Point mutations in a nanobody against a Limnobacter C40 family peptidase

The starting design was a nanobody (VHH) that could not be placed on its target with any confidence. That target was a C40 family peptidase from Limnobacter, possibly a single domain of the protein. All structures and binding outcomes described here were computed, not measured.

Target sequence: MTYWAIQYLNKPWVSGGVGPDAFDCWGFVRYIKRHHEGVELPVIAVDGNDPRAVLKAFRQHPELQRYEVLEKNPQPGDVVLMKHSKHPTHCGVWIDADGGGVLHCAQGSGVVFQTLHSLKATGWAGVLFYRLKPEFQKA

Starting nanobody: QVQLQESGGGLVQPGGSLRLSCAASGDVSSILSMGWYRQSPGKQRELVATITRTDYIDHVYSVKGRFTISRENAKNAWYLQMNSLKPEDTGVYYCHAQLRGFGESWGQGTQVTVSS

Folding the sequences together gives this model.
Amino acid sequence: MTYWAIQYLNKPWVSGGVGPDAFDCWGFVRYIKRHHEGVELPVIAVDGNDPRAVLKAFRQHPELQRYEVLEKNPQPGDVVLMKHSKHPTHCGVWIDADGGGVLHCAQGSGVVFQTLHSLKATGWAGVLFYRLKPEFQKA
Amino acid sequence: QVQLQESGGGLVQPGGSLRLSCAASGDVSSILSMGWYRQSPGKQRELVATITRTDYIDHVYSVKGRFTISRENAKNAWYLQMNSLKPEDTGVYYCHAQLRGFGESWGQGTQVTVSS
């Protein structure tokens, strides 16, 4: 209703989706950062049906040097990498709704919001937060 | 603080055109993205189109090719050109600013009615 993230809920997942009608996980993160923070994140040119390849390419991308990597104390706008085991397989954006959580677009469910508790309950073993260094947060 | 004021709504026949305008005042430099949203009777407000400060433009699929968002920096104004209007485009159209720091501002809305 008054919270800006509600407009995105239930938007469908599609491989290569860049919005505004449908997204894949990285396309959604890029859309949120662009429209809500004025930051253009890089296109990752890999098969969107292979989230490991997308997130591996992200972690090797030169712009990763622009991020501080954190295990706790997220802030709105942090990119969140999510993993079931050793390697991240999904991503989202941290937002301040309901005491904090991850807004993300997942295959099968579309755009959803989940707290850390909910993520753990649905099988996510861990998260890492990627925060743009202060000098890169201005548009 | 940013204030937004829409104008240009009205009654039009199917296939017709309208141009909506959104004038911004106040701290306009804080605007990162402008959007047009619409709310049809009995439905939730939905995005129609957006344009960023760097002129990155998106239109939702249902209006792509028919609607065009644009801006005029000298006037702090944004526009939605709506062509080939259909009855399902009927609703209240809102101008919406995404502001630095996850802020937002809404206009009051302007009625668009497409009917024969």

Residues are numbered sequentially along each chain, not by an antibody scheme. Each mutant was made from, and compared with, the best design so far, called the baseline.

1. Q98N shortened an amide side chain in the nanobody's CDR3 by one methylene. Without a reliable starting pose, Q98 had no contacts that could be assigned. The mutation was predicted to stabilize the complex greatly, and this mutant became the baseline. N98 hydrogen-bonded to the backbone of target H35 and packed against target H36, near the end of a helix. The shorter side chain probably held its amide at the right distance from that backbone, with less flexibility to lose on binding.

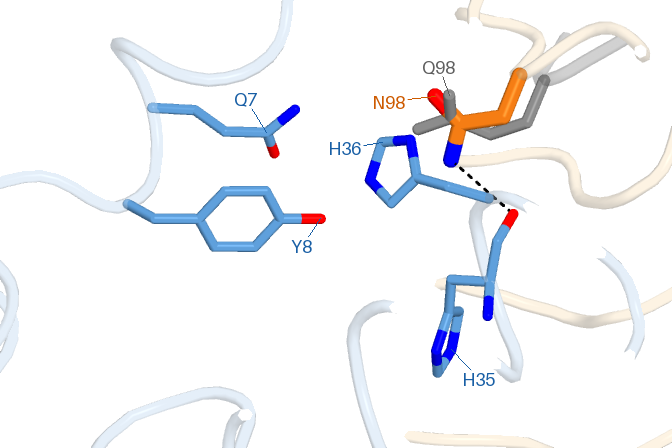
Close-up of Q98N, with the old side chain in gray, the new one in orange, and target residues Q7, Y8, H35 and H36 in blue. These views use one predicted model apiece and draw its polar contacts as dashes; the text follows the consensus of the predictions, so the two can differ.

2. N98D put a carboxylate of similar shape in place of the amide that contacted target H35 and H36. The predicted effect was strongly negative, and N98 stayed. The mutant had no dependable pose. Asparagine can donate a hydrogen bond to a backbone carbonyl, whereas charged aspartate cannot and is costly to shield from water. Taken with the glutamine result, this suggested that both length and chemistry mattered here.

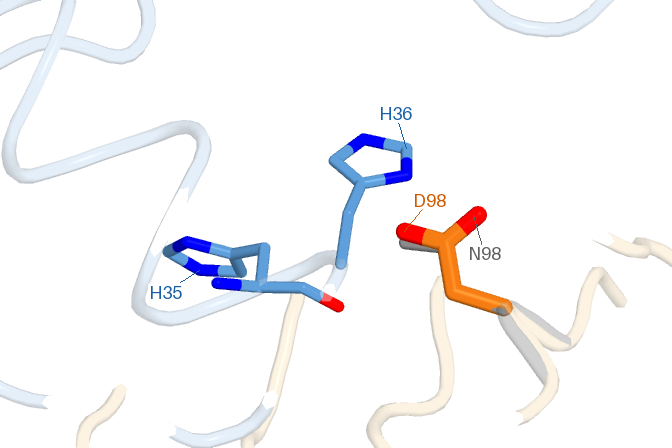
N98D laid onto the baseline's pose, with target H35 and H36.

3. Y56E exchanged a CDR2 tyrosine, which lay against target R34, for an acidic residue. The mutant underperformed in silico and was set aside. E56 still packed on R34 and formed a salt bridge with it, but also came close to the like charge of target E40. Elsewhere, nanobody L32 gained packing on target H36, while at target H35 nanobody S33 gained a hydrogen bond and nanobody T50 traded one for packing. Repulsion from E40 and loss of the aromatic ring may have outweighed the salt bridge.

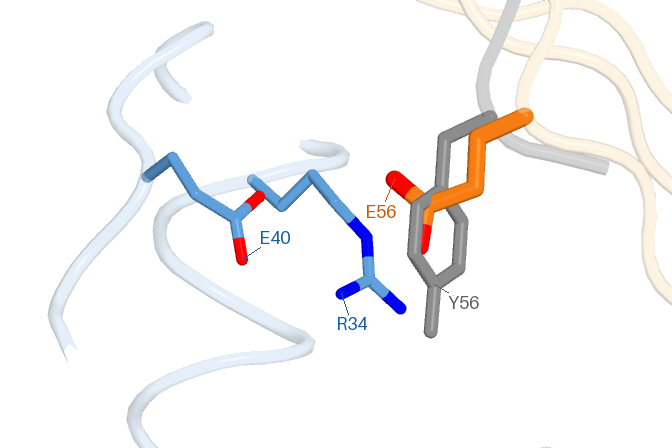
Y56E beside target R34 and E40.

4. T52R introduced a long, positive side chain in CDR2, where threonine had packed against target R34 and H35. By the score it was far inferior, so the baseline stood. No convincing pose remained. Arginine was probably too bulky for this spot, and its charge would also have faced that of R34.

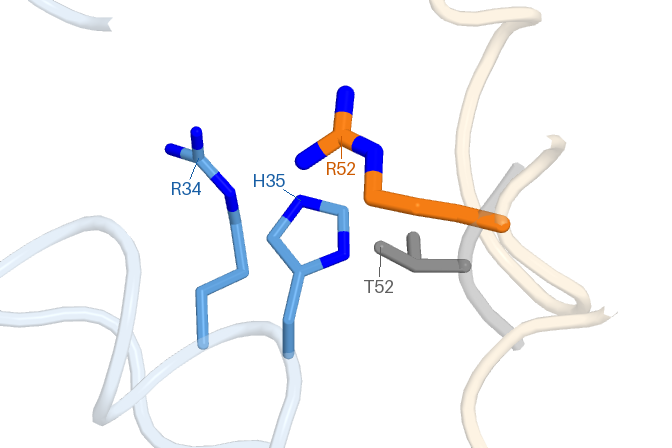
T52R with target R34 and H35.

5. R53T shortened a CDR2 residue that only grazed target A139. Predicted affinity was essentially unchanged, and the mutation was not adopted. T53 made no persistent contact with the target, which suggested that the arginine's glancing touch had contributed little.

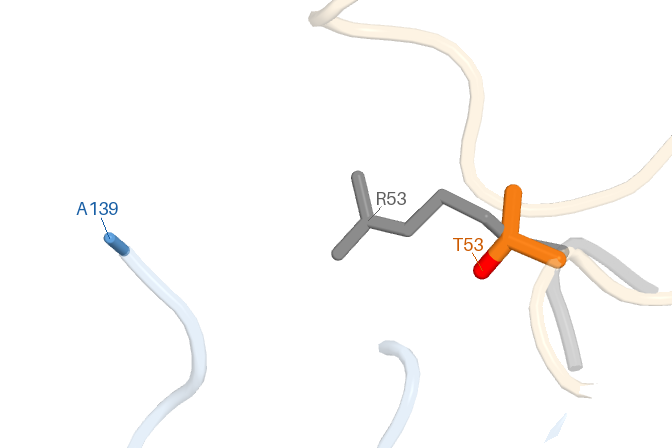
R53T, shown with target A139.

6. F102G removed the CDR3 ring that packed against target W4, H36, E37, P76 and G77. This was expected to reduce affinity sharply, and F102 was retained. The nanobody could no longer be positioned reliably. The ring had bridged separate stretches of the target chain, so glycine probably left a gap in that packing, and it may also have loosened the loop.

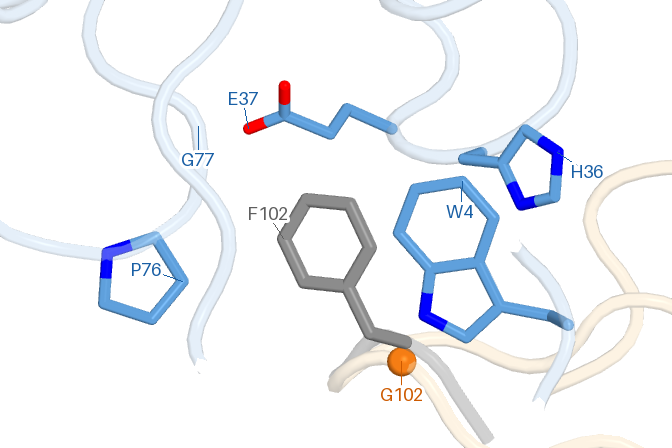
F102G superimposed on the baseline's pose, with target W4, H36, E37, P76 and G77.

7. E104K reversed the charge of a CDR3 residue that rested against target W4. The mutation was predicted to destabilize the complex severely and was discarded. It left no well-defined pose. Packing on W4 did not explain so large an effect, since lysine can also lie against a tryptophan. The charge may have mattered, although E104 had shown no salt bridge to the target.

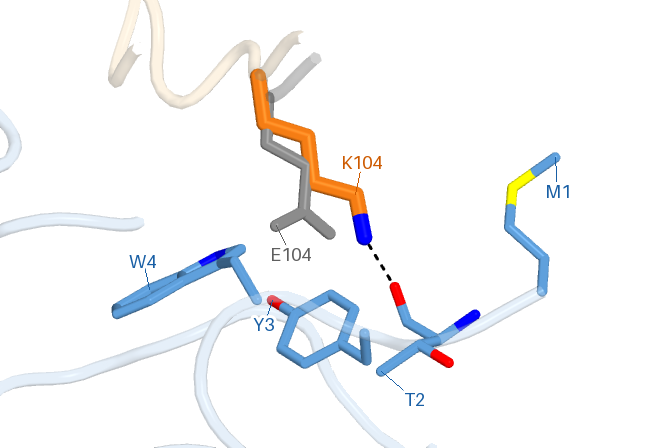
E104K next to target M1, T2, Y3 and W4.

8. F102L placed a smaller, aliphatic side chain at the CDR3 position that touched target W4, H36, E37, P76 and G77. In silico, the mutant fell far short of the baseline and was dropped. As with glycine, its placement on the target was uncertain. Hydrophobicity alone seemed insufficient, probably because leucine lacks the reach and flat face of an aromatic ring.

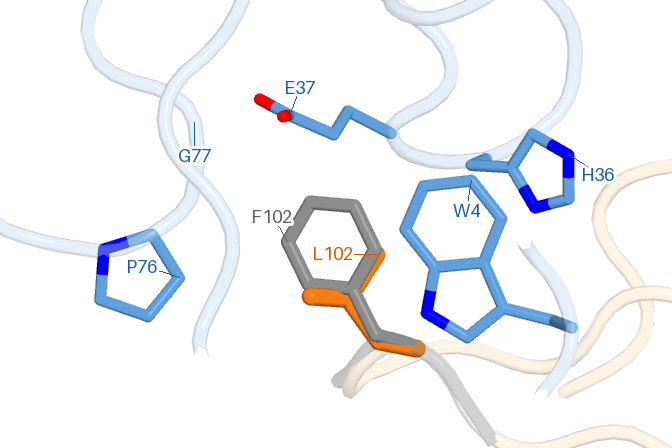
F102L among target W4, H36, E37, P76 and G77.

9. T52H set an imidazole ring where the nanobody's threonine met target R34 and H35. Its predicted effect was heavily negative, and T52 remained. Again there was no trustworthy pose. Histidine is mostly uncharged at neutral pH, so crowding was the simplest explanation that covered both it and arginine.

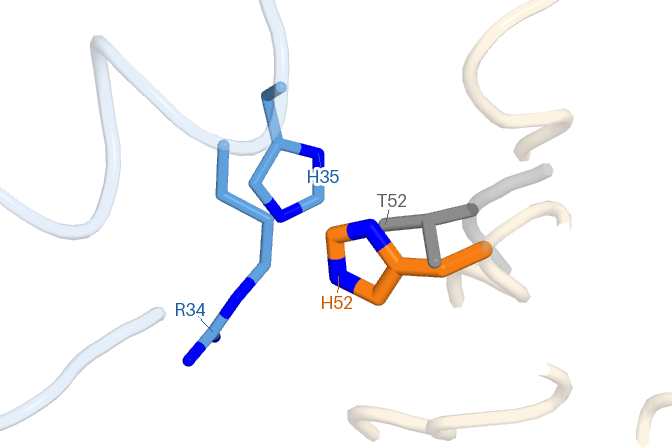
T52H alongside target R34 and H35.

10. Y56D replaced the CDR2 tyrosine on target R34 with a short acidic side chain. It was inferior by the score and was not kept. Like glutamate, D56 packed on R34 and formed a salt bridge with it while lying near target E40. The shifts at nanobody L32, S33 and T50 recurred, and nanobody N98 also lost its hydrogen bond to the target H35 backbone. With either acid, the salt bridge apparently failed to repay the missing ring and the nearby negative charge.

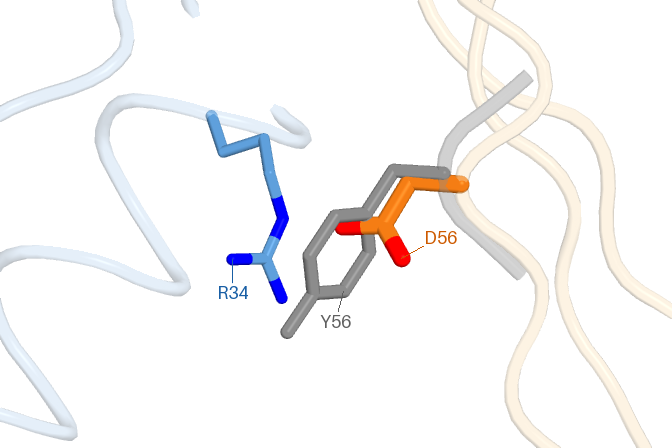
Y56D with target R34.

11. L32I moved the branch point of a hydrophobic CDR1 side chain that packed on target E37. The mutant outperformed the baseline in silico by a wide margin and took its place, carrying Q98N with it. I32 packed on target H36 as well as E37. In CDR2, Y56 gained packing on target H35, and D58 gained a hydrogen bond to it. Branching closer to the backbone may have improved the fit against the helix and settled the neighboring loop. The H36 contact was unlikely to be the whole reason, because leucine had also made it in the acidic mutants at position 56.

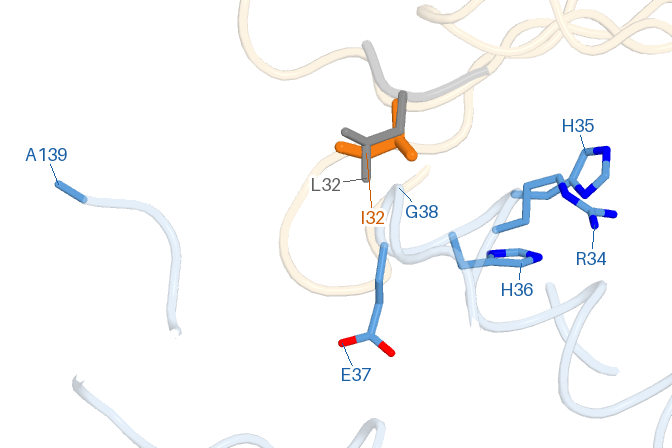
L32I with target R34, H35, H36, E37, G38 and A139.

12. Y56W enlarged the CDR2 ring, which now lay against both target R34 and H35. The predicted effect was neutral, so tyrosine stayed. W56 packed on R34 but not H35, and framework residue Y37 of the nanobody lost its hydrogen bond to target Q7. A broad ring against the arginine may have been enough to offset these losses.

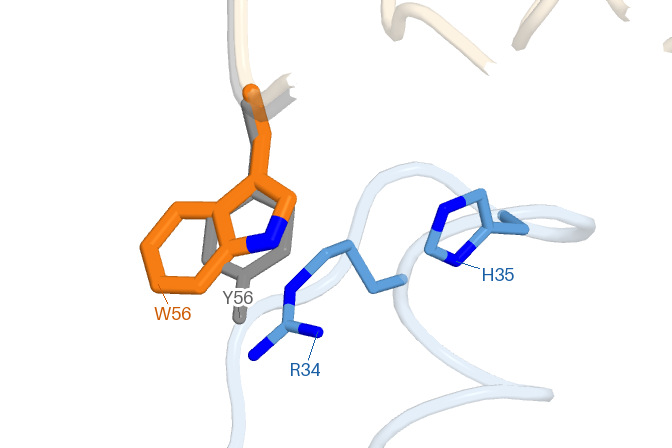
Y56W beside target R34 and H35.

13. F102Y added a hydroxyl to the CDR3 ring that sat among target W4, H36, E37, P76 and G77. The mutant was level with the baseline by the score and was not carried forward. Y102 preserved all of that packing and added a hydrogen bond to E37. The ring seemed to be what counted, and the new bond may only have replaced bonds that both groups would otherwise make with water.

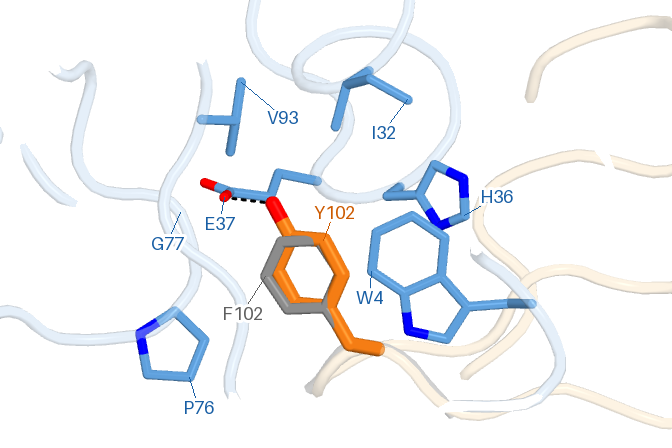
F102Y with target W4, I32, H36, E37, P76, G77 and V93.

14. Y56H put a smaller ring in place of the nanobody tyrosine that touched target R34 and H35. It was expected neither to enhance nor to reduce affinity, and the baseline was unchanged. H56 kept only the packing on R34. Tyrosine, tryptophan and histidine had thus fared alike, which suggested that a flat ring on R34 mattered more than its size or its contact with H35.

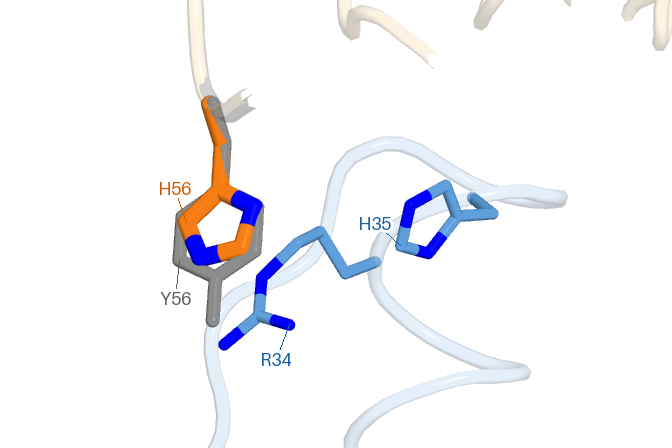
Y56H with target R34 and H35.

15. R53M removed the charge from a CDR2 residue that had no lasting target contact in this baseline. The two designs performed about equally in silico, and R53 was left in place. M53 did not engage the target consistently either. Together with the threonine result, this implied that the position lay outside the working interface.

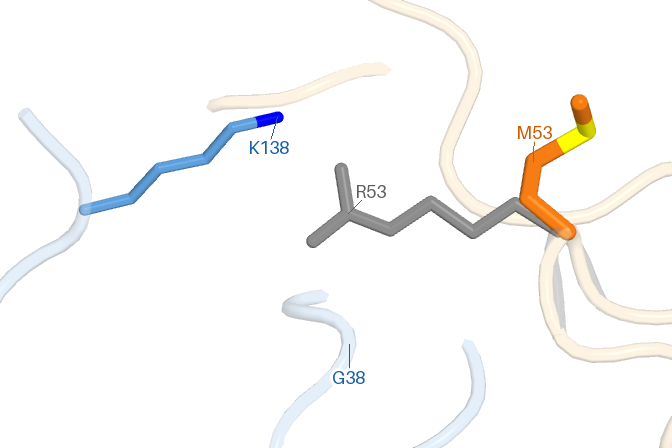
R53M, shown with target G38 and K138.

16. S33T added a methyl group to a CDR1 serine that packed on target H35 and hydrogen-bonded to its backbone. Predicted stability hardly moved, and serine was retained. T33 made the same contacts, presumably because it kept a hydroxyl at the same reach and its methyl found room.

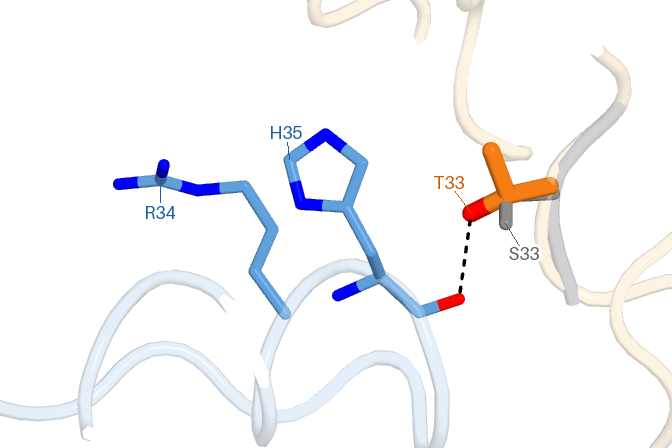
S33T next to target R34 and H35.

17. T52G deleted the CDR2 side chain that packed against target R34 and H35. The mutant underperformed in silico and was rejected, though the drop was smaller than arginine or histidine had caused against the earlier baseline. G52 had no stable contact with the target. Threonine therefore appeared to fill a small space usefully, and leaving that space empty seemed less costly than overfilling it.

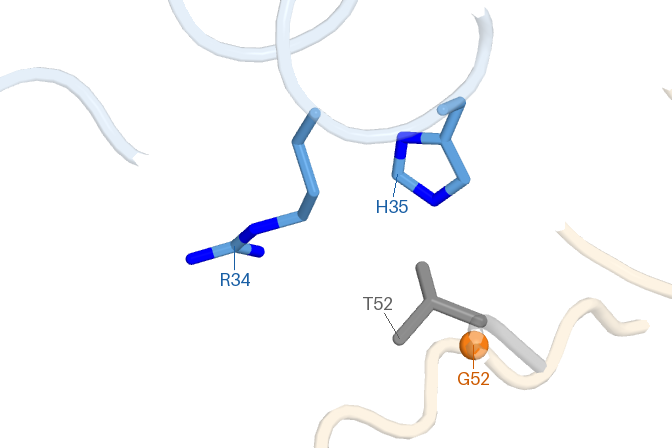
T52G with target R34 and H35.

18. S33M substituted a longer, nonpolar side chain for the nanobody serine that bonded to the target H35 backbone. It was predicted to destabilize the complex greatly, and S33 stayed. No credible pose was found. Methionine lacks the hydroxyl shared by serine and threonine and probably crowded H35 as well, but this mutant could not separate the two effects.

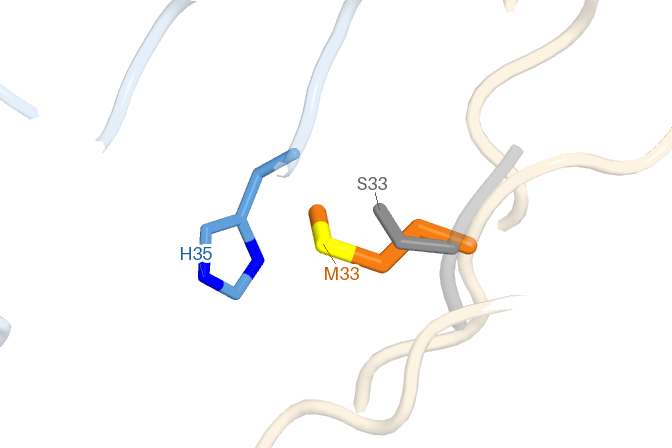
S33M beside target H35.

The best design overall was L32I/Q98N. It was far superior to the starting nanobody by the score, and its interface was predicted with confidence.

Final nanobody: QVQLQESGGGLVQPGGSLRLSCAASGDVSSIISMGWYRQSPGKQRELVATITRTDYIDHVYSVKGRFTISRENAKNAWYLQMNSLKPEDTGVYYCHANLRGFGESWGQGTQVTVSS

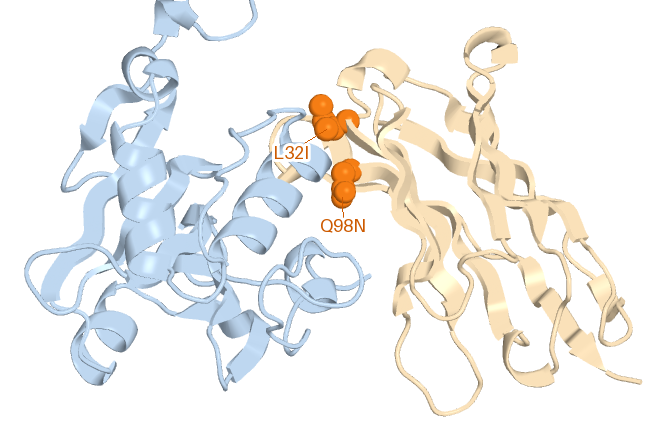
The whole final complex, with the target in pale blue, the nanobody in pale orange, and the side chains changed by L32I/Q98N as orange spheres.

The modelled interface centered on the target's helical stretch from R34 to E37, especially H35. Nanobody S33 and N98 bonded to that histidine's backbone, and nanobody T50 and D58 also formed hydrogen bonds with the residue. Around this center, nanobody Y37 bonded to target Q7 and W106 packed on target M1, while nanobody L47, D58, V60 and Y61 met the target loop at P20 and D21. These framework contacts, like those of T50 and D58, were never tested by mutation.

For a binder to this site, the predictions favored compact, closely fitting side chains against the helix: isoleucine at nanobody position 32, serine or threonine at 33, threonine at 52 and asparagine at 98. They also favored aromatic rings at 56, against target R34, and at 102, where phenylalanine or tyrosine spanned target W4, H36, E37, P76 and G77. Glutamate was preferred to lysine at nanobody position 104, while 53 tolerated both replacements tried. The changes to avoid in the binder, on these predictions, were added bulk at 33 or 52, glycine at 52, glutamine or aspartate at 98, loss of the ring at 102, and an acid at 56, even one that formed a salt bridge with target R34.